# A helical minibinder against the toxin RelE

Our starting design is a 73-residue minibinder that rests its first and third helices against the addiction module toxin RelE.

The target: MVTEWSIETYETSGGSKPVDEFIQKQQPKTIAKIIHHNILLRQYGNRLGMPHAKNLGSGLFELRIRGKEEIRIFYCFKQKTVFLLHAFKKQTRKTPQRELEVALKRIEELLT

The starting binder: QSAIEKLLELFRIVFSGKGSASDYADRKRLVREYVARLAGEEFSGSSSFYAKYYGKLAEGLLEMLDDREEEAQ

Predicted complex (target, then binder):
């Protein structure tokens, strides 16, 4: 039996799922790329590395969907589940601090 | 064959190497057939994450194949 990671998306206290909403708004080709990377993440878990994933330290990881549109999804691990915390389109070479702060707040909520 | 294995097979078809025009036509046909089968299946657990996106998945995969065919010409 192959052990695969489960994928969940962060849910706000109000019941919305911002990552799901973000993905659903993307163009079809971008959605296909996001799905592909999520399958890789489900299959490899914490072994998924560059160029697809980056370890940011302190249990935070970045999934990198590259191409015409640059998509980033912050995630973490809890037990055998990957939690997708925050997704955004990268507009600059450096990740804006506000995007990182969103993910850090959400990871704190999950791990406490 | 699980839904995750079927999805992996779809991406393998799309990311196959350079081919002739008839090879790309065959790949597009296979993508359409595979996505139709996936859309007709019930998924549980972590597979449900993907089910909500099948409506756009076929469009996206076919667009990727069109891009790859154009790049090969």
């Amino acid at each position: 039996m192959v052990t695969e990671w489960s994928i969940e998306t962060y849910e706000t206290s109000g019941g919305s799922k911002p990552v799901d909403e973000f993905i659903q708004k993307q163009q079809p080709k971008t959605i296909a790329k996001i799905i592909h990377h999520n399958i890789l993440l489900r299959q490899y878990g914490n072994r998924l590395g560059m160029p697809h994933a980056k370890n940011l330290g302190s249990g935070l990881f970045e999934l990198r969907i590259r191409g015409k549109e640059e998509i980033r999804i912050f995630y973490c691990f809890k037990q055998k589940t990957v939690f997708l915390l925050h997704a955004f389109k990268k507009q600059t070479r450096k990740t804006p601090q506000r995007e990182l702060e969103v993910a850090l707040k959400r990871i704190e909520e999950l791990l406490t | 064959q699980s839904a995750i294995e079927k999805l992996l097979e779809l991406f393998r078809i799309v990311f196959s190497g350079k081919g002739s025009a008839s090879d790309y036509a065959d790949r597009k046909r296979l993508v359409r057939e595979y996505v139709a089968r996936l859309a007709g299946e019930e998924f549980s657990g972590s597979s449900s994450f993907y089910a909500k996106y099948y409506g756009k998945l076929a469009e996206g995969l076919l667009e990727m194949l069109d891009d790859r065919e154009e790049e090969a010409q």

Helix 1 lies along the target's Ala32, Ile35, His36 and Ile39. Helix 3 runs from the target's Ile7 and Thr9, past Ile23, to Pro28 and Lys29. Every structure and binding outcome you'll see is a computer prediction, with nothing measured.

## Along the two helices

We begin with the binder's Leu7 to Ile and Phe11 to His. Both old residues touch the target's Ile39, and Phe11 also meets Ala32, Ile35 and His36. The predicted effect on binding is unfavorable. Position 7 loses contact and the histidine keeps only the isoleucines, so thinner hydrophobic cover may be the cost.

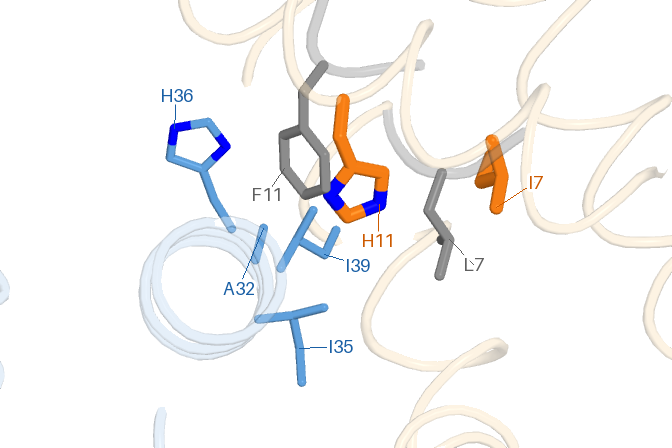
Binder swaps Leu7 to Ile and Phe11 to His near Ala32, Ile35, His36 and Ile39, with old side chains gray, new ones orange and target residues blue. Only one of the repeated predictions is pictured each time, with dashes for its possible hydrogen bonds; the text goes by what most predictions agree on, which may be fewer bonds.

Next come Arg12 to Thr and Tyr53 to His. Arg12 has no lasting contact, while Tyr53 lies against the target's Ile23, Gln24, Ile31 and Ile35. In silico, this should lower affinity. The smaller ring lets go of Ile31 and Ile35, a plausible cause.

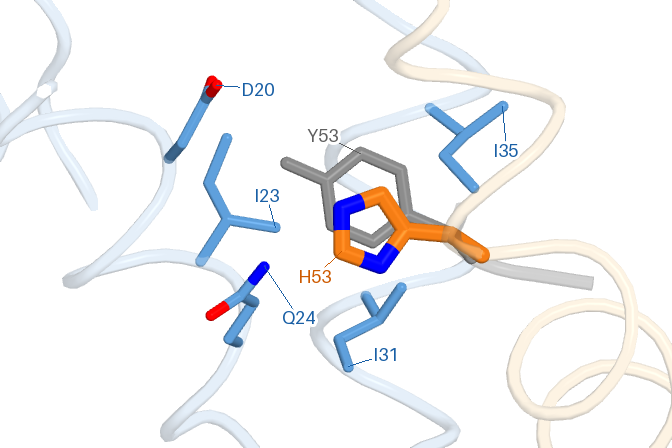
Tyr53 to His, with the target's Ile23, Gln24, Ile31 and Ile35.

Now take Phe15 to Met, by the target's His36, and Glu59 to Val, by its Pro28. My summary of the prediction is "much worse". Both keep their partners, though the binder's Ile4 and Phe49 shed contacts elsewhere. The local contacts don't explain so large a drop.

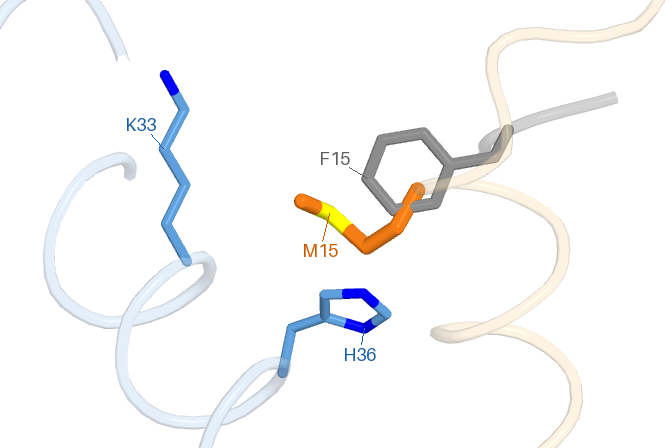
Phe15 to Met, beside the target's Lys33 and His36.

The next mutant has Phe11 to Trp and Tyr50 to Phe. Phe11 covers the target's Ala32-to-Ile39 stretch, and Tyr50 meets its Ile35, Ile39 and Arg42. With both swaps, the complex is expected to be more stable, and we carry them forward. Trp11 shifts to Lys33 and His36, hydrogen bonding to the latter, while Phe50 adds the target's Ile7 and Asn38. Shedding the hydroxyl may suit this greasy patch, but either swap could be responsible.

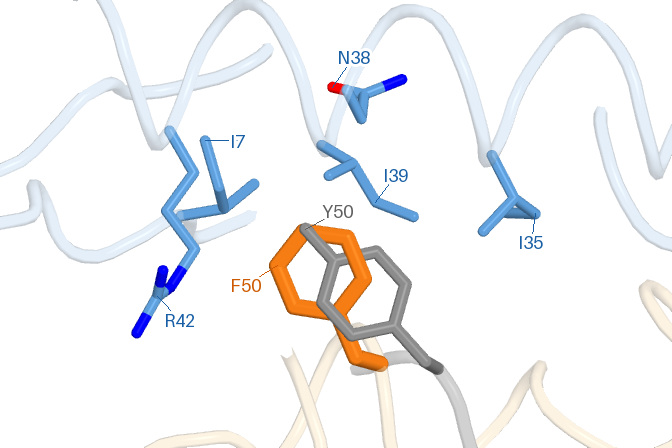
Tyr50 to Phe, among the target's Ile7, Ile35, Asn38, Ile39 and Arg42.

## The middle of the interface

On that new background we try Phe50 to Val and Tyr53 to Leu. Phe50 fills the patch we just saw, and Tyr53 now hydrogen bonds to the target's Asp20 while touching Ile23 and Ile35. The computed effect is strongly unfavorable. Valine only grazes Ile35, and leucine loses Asp20 and Ile23. Hydrophobicity without the rings' reach seems insufficient.

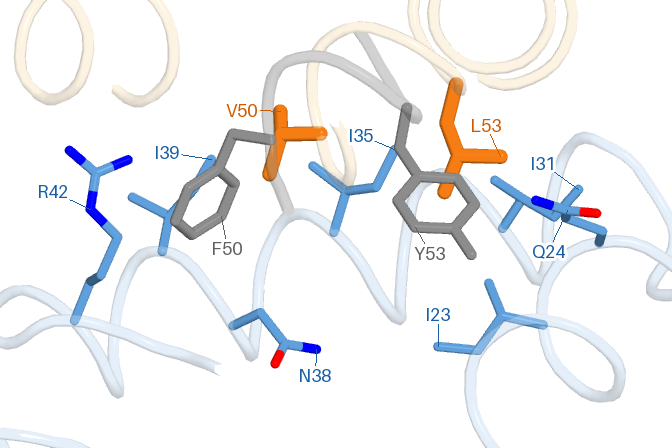
Phe50 to Val and Tyr53 to Leu, near the target's Ile23, Ile35 and Ile39.

What about Phe50 to Trp, in that same patch, with Glu59 to Leu beside the target's Pro28? In silico, affinity should fall sharply. Tryptophan misses the target's Ile7, leucine hardly reaches Pro28, and helix 1's contacts rearrange. The larger ring may fit poorly, though losing Glu59 could also matter.

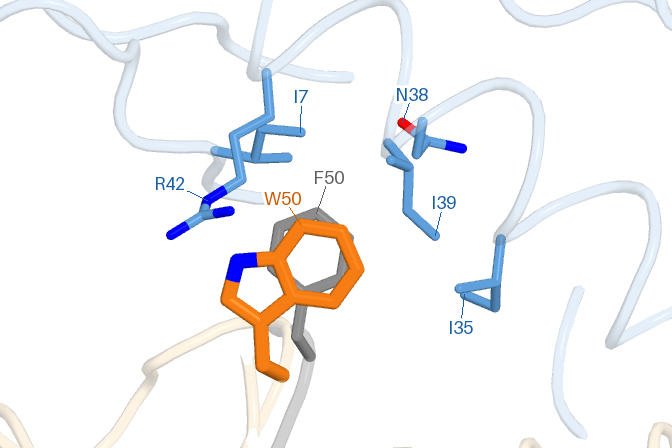
Phe50 to Trp, with the target's Ile7, Ile35, Asn38, Ile39 and Arg42.

Then we have Tyr53 to Lys and Lys56 to Tyr, replacing the ring by the target's Asp20, Ile23 and Ile35, and the chain against its Ile31. The predicted verdict is far worse. The binder can't be placed reliably, so I can only suspect that a charge sits badly among those isoleucines.

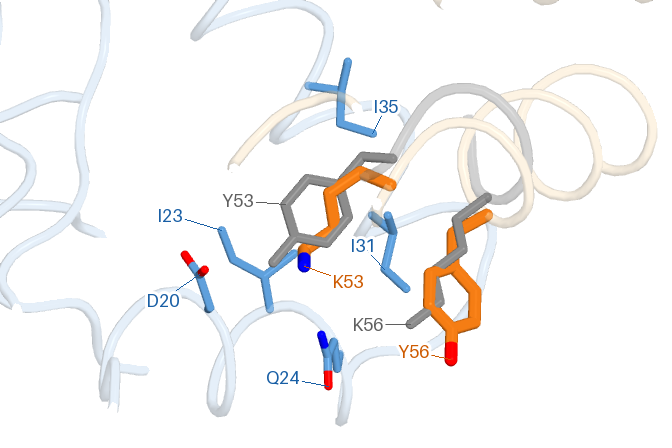
Tyr53 to Lys and Lys56 to Tyr, near the target's Asp20, Ile23, Ile31 and Ile35.

Consider Lys52 to Arg and Lys56 to Arg. Lys52 forms a salt bridge with the target's Asp20, close to its positive Lys17, and Lys56 leans on Ile31. Given these swaps, the modelled complex gains stability, making this the best design so far. The partners are unchanged and don't explain the gain, though arginine's broader charged group may fit them better.

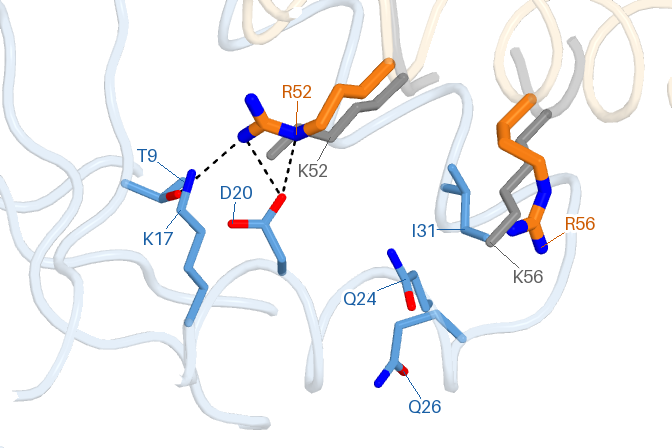
Lys52 to Arg and Lys56 to Arg, with the target's Lys17, Asp20, Gln24 and Ile31.

From there, we try Tyr53 to His with Met64 to Gln. Tyr53 holds the target's Asp20, Ile23 and Ile35, and Met64 touches Lys29 and Lys33. The predicted effect is very unfavorable. Yet those contacts survive, and Gln64 adds a hydrogen bond to Lys29's backbone. The contacts leave this unexplained, although both mutants with His53 lose ground.

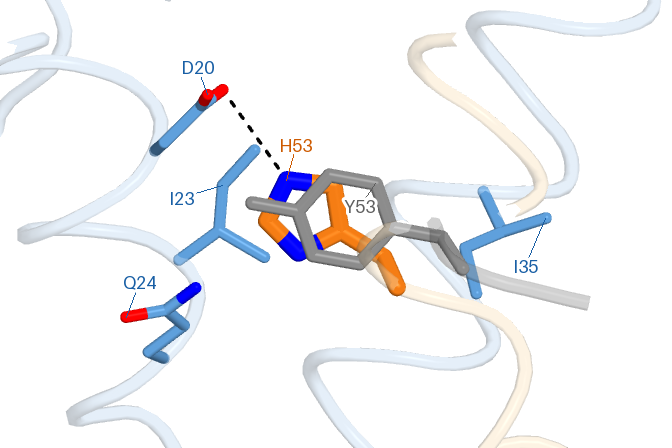
Tyr53 to His, beside the target's Asp20, Ile23, Gln24 and Ile35.

## Helix 3 and its neighbors

Here are Phe49 to Met and Gly60 to Asp. Phe49 nestles among the target's Ile7, Thr9, Ile23, Ile35, Asn38 and Leu84, while Gly60 skims Pro28, Lys29 and Ala32. Computed affinity should drop steeply. No trustworthy arrangement emerges. Perhaps methionine can't replace the ring, or aspartate crowds a close approach.

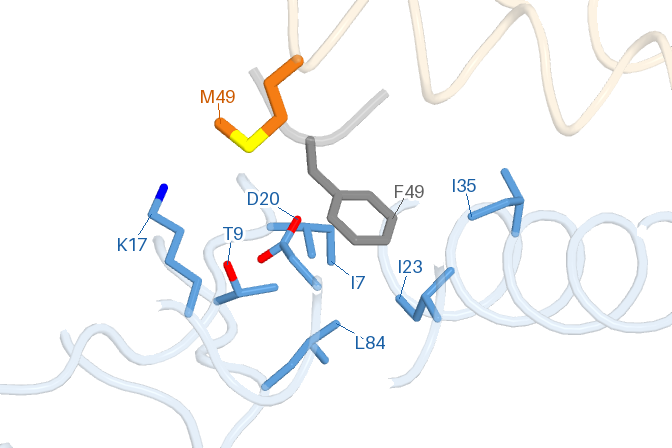
Phe49 to Met, laid onto the earlier design's pose near the target's Ile7, Thr9, Ile23 and Leu84.

Our next pair is Leu7 to Phe, at the target's Ile39, and Tyr53 to Asp, at its Asp20, Ile23 and Ile35. I'd sum up the prediction as much worse. Phe7 gains Ile35 and His36, but Asp53 disengages and the binder's Phe49 loses contacts too. A short acid probably suits neither the isoleucines nor the like-charged Asp20.

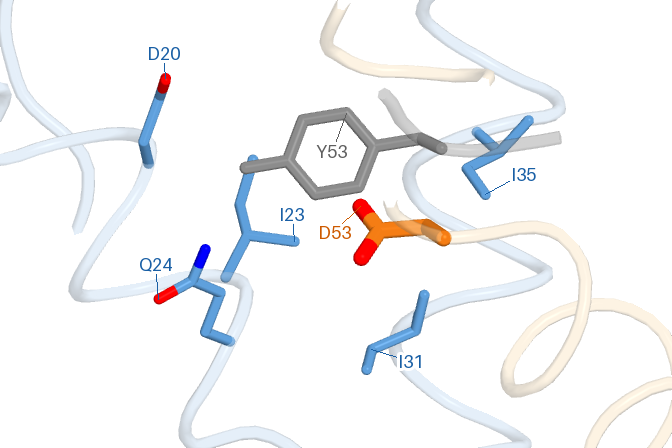
Tyr53 to Asp, with the target's Asp20, Ile23, Ile31 and Ile35.

Suppose we make Phe49 to Asn, in the pocket by the target's Ile7 and Leu84, and Arg56 to Trp, against its Ile31. The complex is then predicted to be far less stable. Its geometry is uncertain, but a small polar residue would presumably leave that pocket poorly filled.

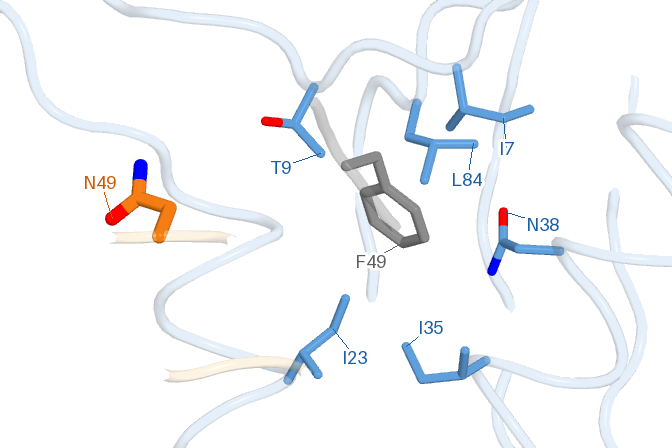
Phe49 to Asn, laid onto the earlier design's pose among the target's Ile7, Ile23, Ile35 and Leu84.

Now come Ile4 to Val and Gly60 to Met. Ile4 touches the target's Arg42, and Gly60 passes just over Pro28, Lys29 and Ala32. The modelled effect is heavily unfavorable. Valine loses Arg42, methionine meets Ala32, and contacts shift on both helices. Added bulk at position 60 may nudge the binder out of place.

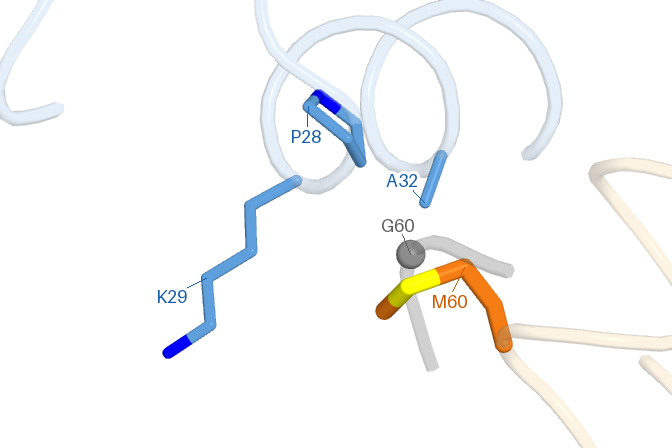
Gly60 to Met, facing the target's Pro28, Lys29 and Ala32.

We turn to Phe50 to Arg and Arg56 to Glu. Phe50 spans the target's Ile7, Ile35, Asn38, Ile39 and Arg42, and Arg56 rests on Ile31. In silico, these should weaken binding greatly. The binder sits differently, with Arg50 detached and Glu56 just brushing His36. A positive charge is likely unwelcome among isoleucines beside Arg42.

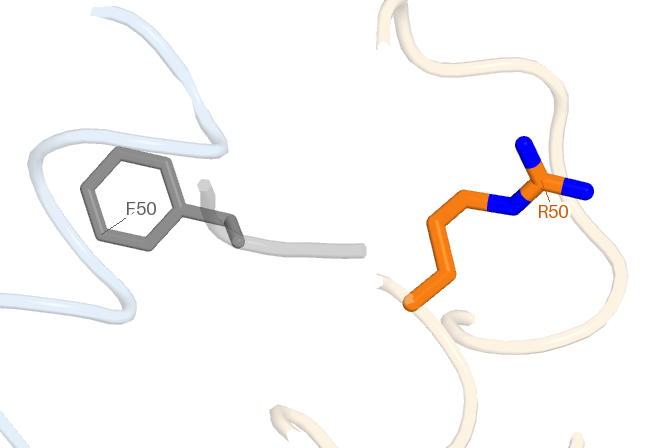
Phe50 to Arg, with the old binder laid onto the new pose and no target residue close enough to draw.

## The helices facing the target's Ala32 and Ile39

Take Leu8 to Tyr, on the target's Ile39, with Leu57 to Val, on its Ala32 and Ile35. In a word, the prediction is worse. Both keep their partners, so the cause is unclear, although valine is generally less comfortable in a helix than leucine.

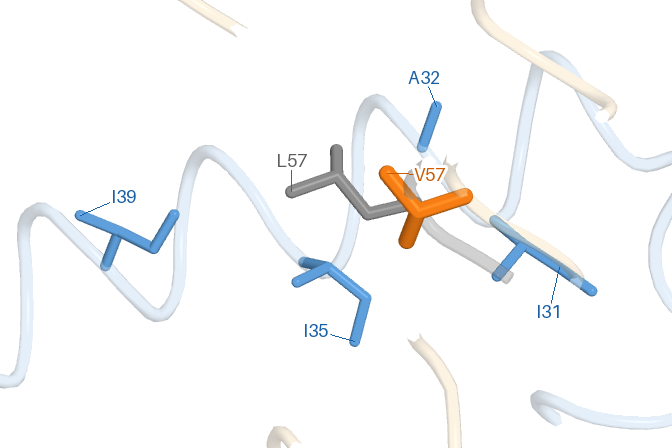
Leu57 to Val, with the target's Ile31, Ala32, Ile35 and Ile39.

Then come Trp11 to Ala and Met64 to Thr. Trp11 touches the target's Lys33 and hydrogen bonds to His36, while Met64 meets Lys29 and Lys33. With these swaps, we expect a more stable complex, and both are kept. The new side chains make only glancing contact, and the binder's Ile4 and Leu7 disengage. But its Glu5 now forms a salt bridge with the target's Arg42, and its Arg12 reaches Ile39 and hydrogen bonds to Gln43. Less bulk may let helix 1 settle differently.

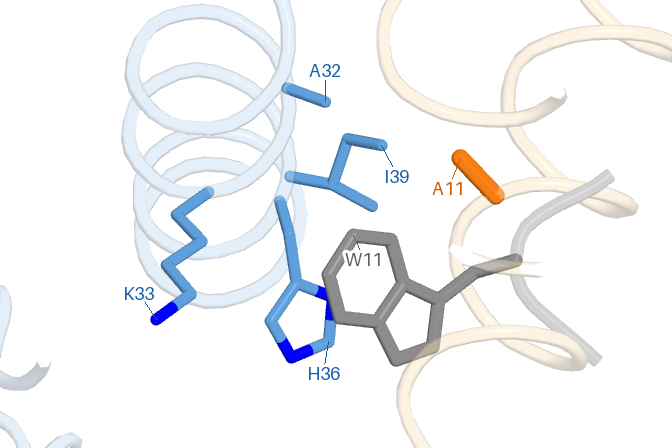
Trp11 to Ala, near the target's Ala32, Lys33, His36 and Ile39.

On this background we try Phe15 to Met and Phe49 to Gln. Phe15 now covers the target's Ala32, Lys33 and His36, and Phe49 still occupies its pocket by Leu84. The predicted effect is severely unfavorable, with no dependable placement. Losing either ring could be responsible, since every mutant lacking one has fared badly.

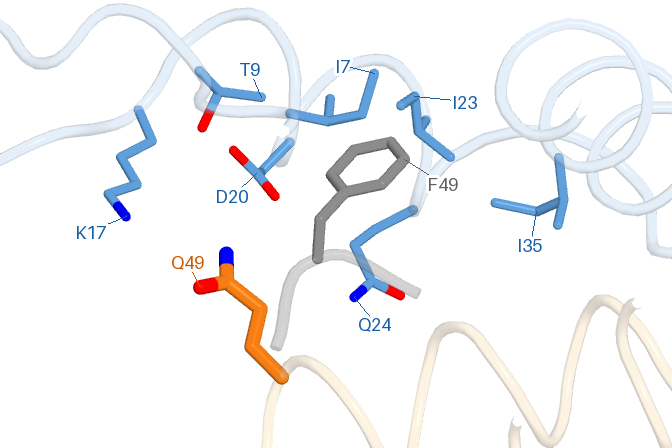
Phe49 to Gln, laid onto the earlier design's pose near the target's Ile7, Thr9, Ile23 and Ile35.

## The whole interface

The best design overall carries Phe11 to Ala, Tyr50 to Phe, Lys52 to Arg, Lys56 to Arg and Met64 to Thr. It is predicted to bind far better than the start, with a confidently modelled interface.

Its sequence: QSAIEKLLELARIVFSGKGSASDYADRKRLVREYVARLAGEEFSGSSSFFARYYGRLAEGLLETLDDREEEAQ

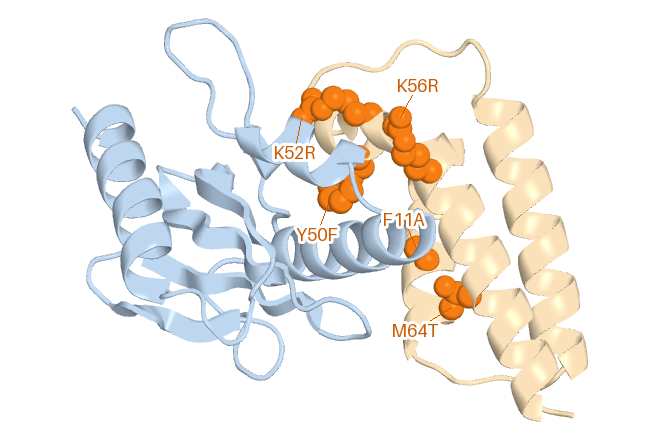
The final complex, with the target pale blue, the binder pale orange and the changed side chains as orange spheres.

So what does RelE want? Swaps always came in pairs, so each preference is an inference. The predictions favor an aromatic cluster on the binder's helix 3: Phe49 and Phe50 over the hydrophobic surface around the target's Ile7 and Ile35, and Tyr53 bridging that surface and Asp20. Beside it they favor Arg52 for the target's Asp20, Arg56 for its Gln24 and Ile31, and Leu57 for its Ala32 and Ile35.

On helix 1, they favor Phe15 against the target's His36 and Leu8 against its Ile39, with Glu5 and Arg12 reaching its Arg42 and Gln43. Binder positions 11 and 64 can be small, at least together.

The predictions disfavor shrinking or charging the aromatic cluster, enlarging Phe50, and replacing Phe15 with methionine. They also argue for leaving the binder's Glu59 and Gly60 alone where helix 3 passes the target's Pro28.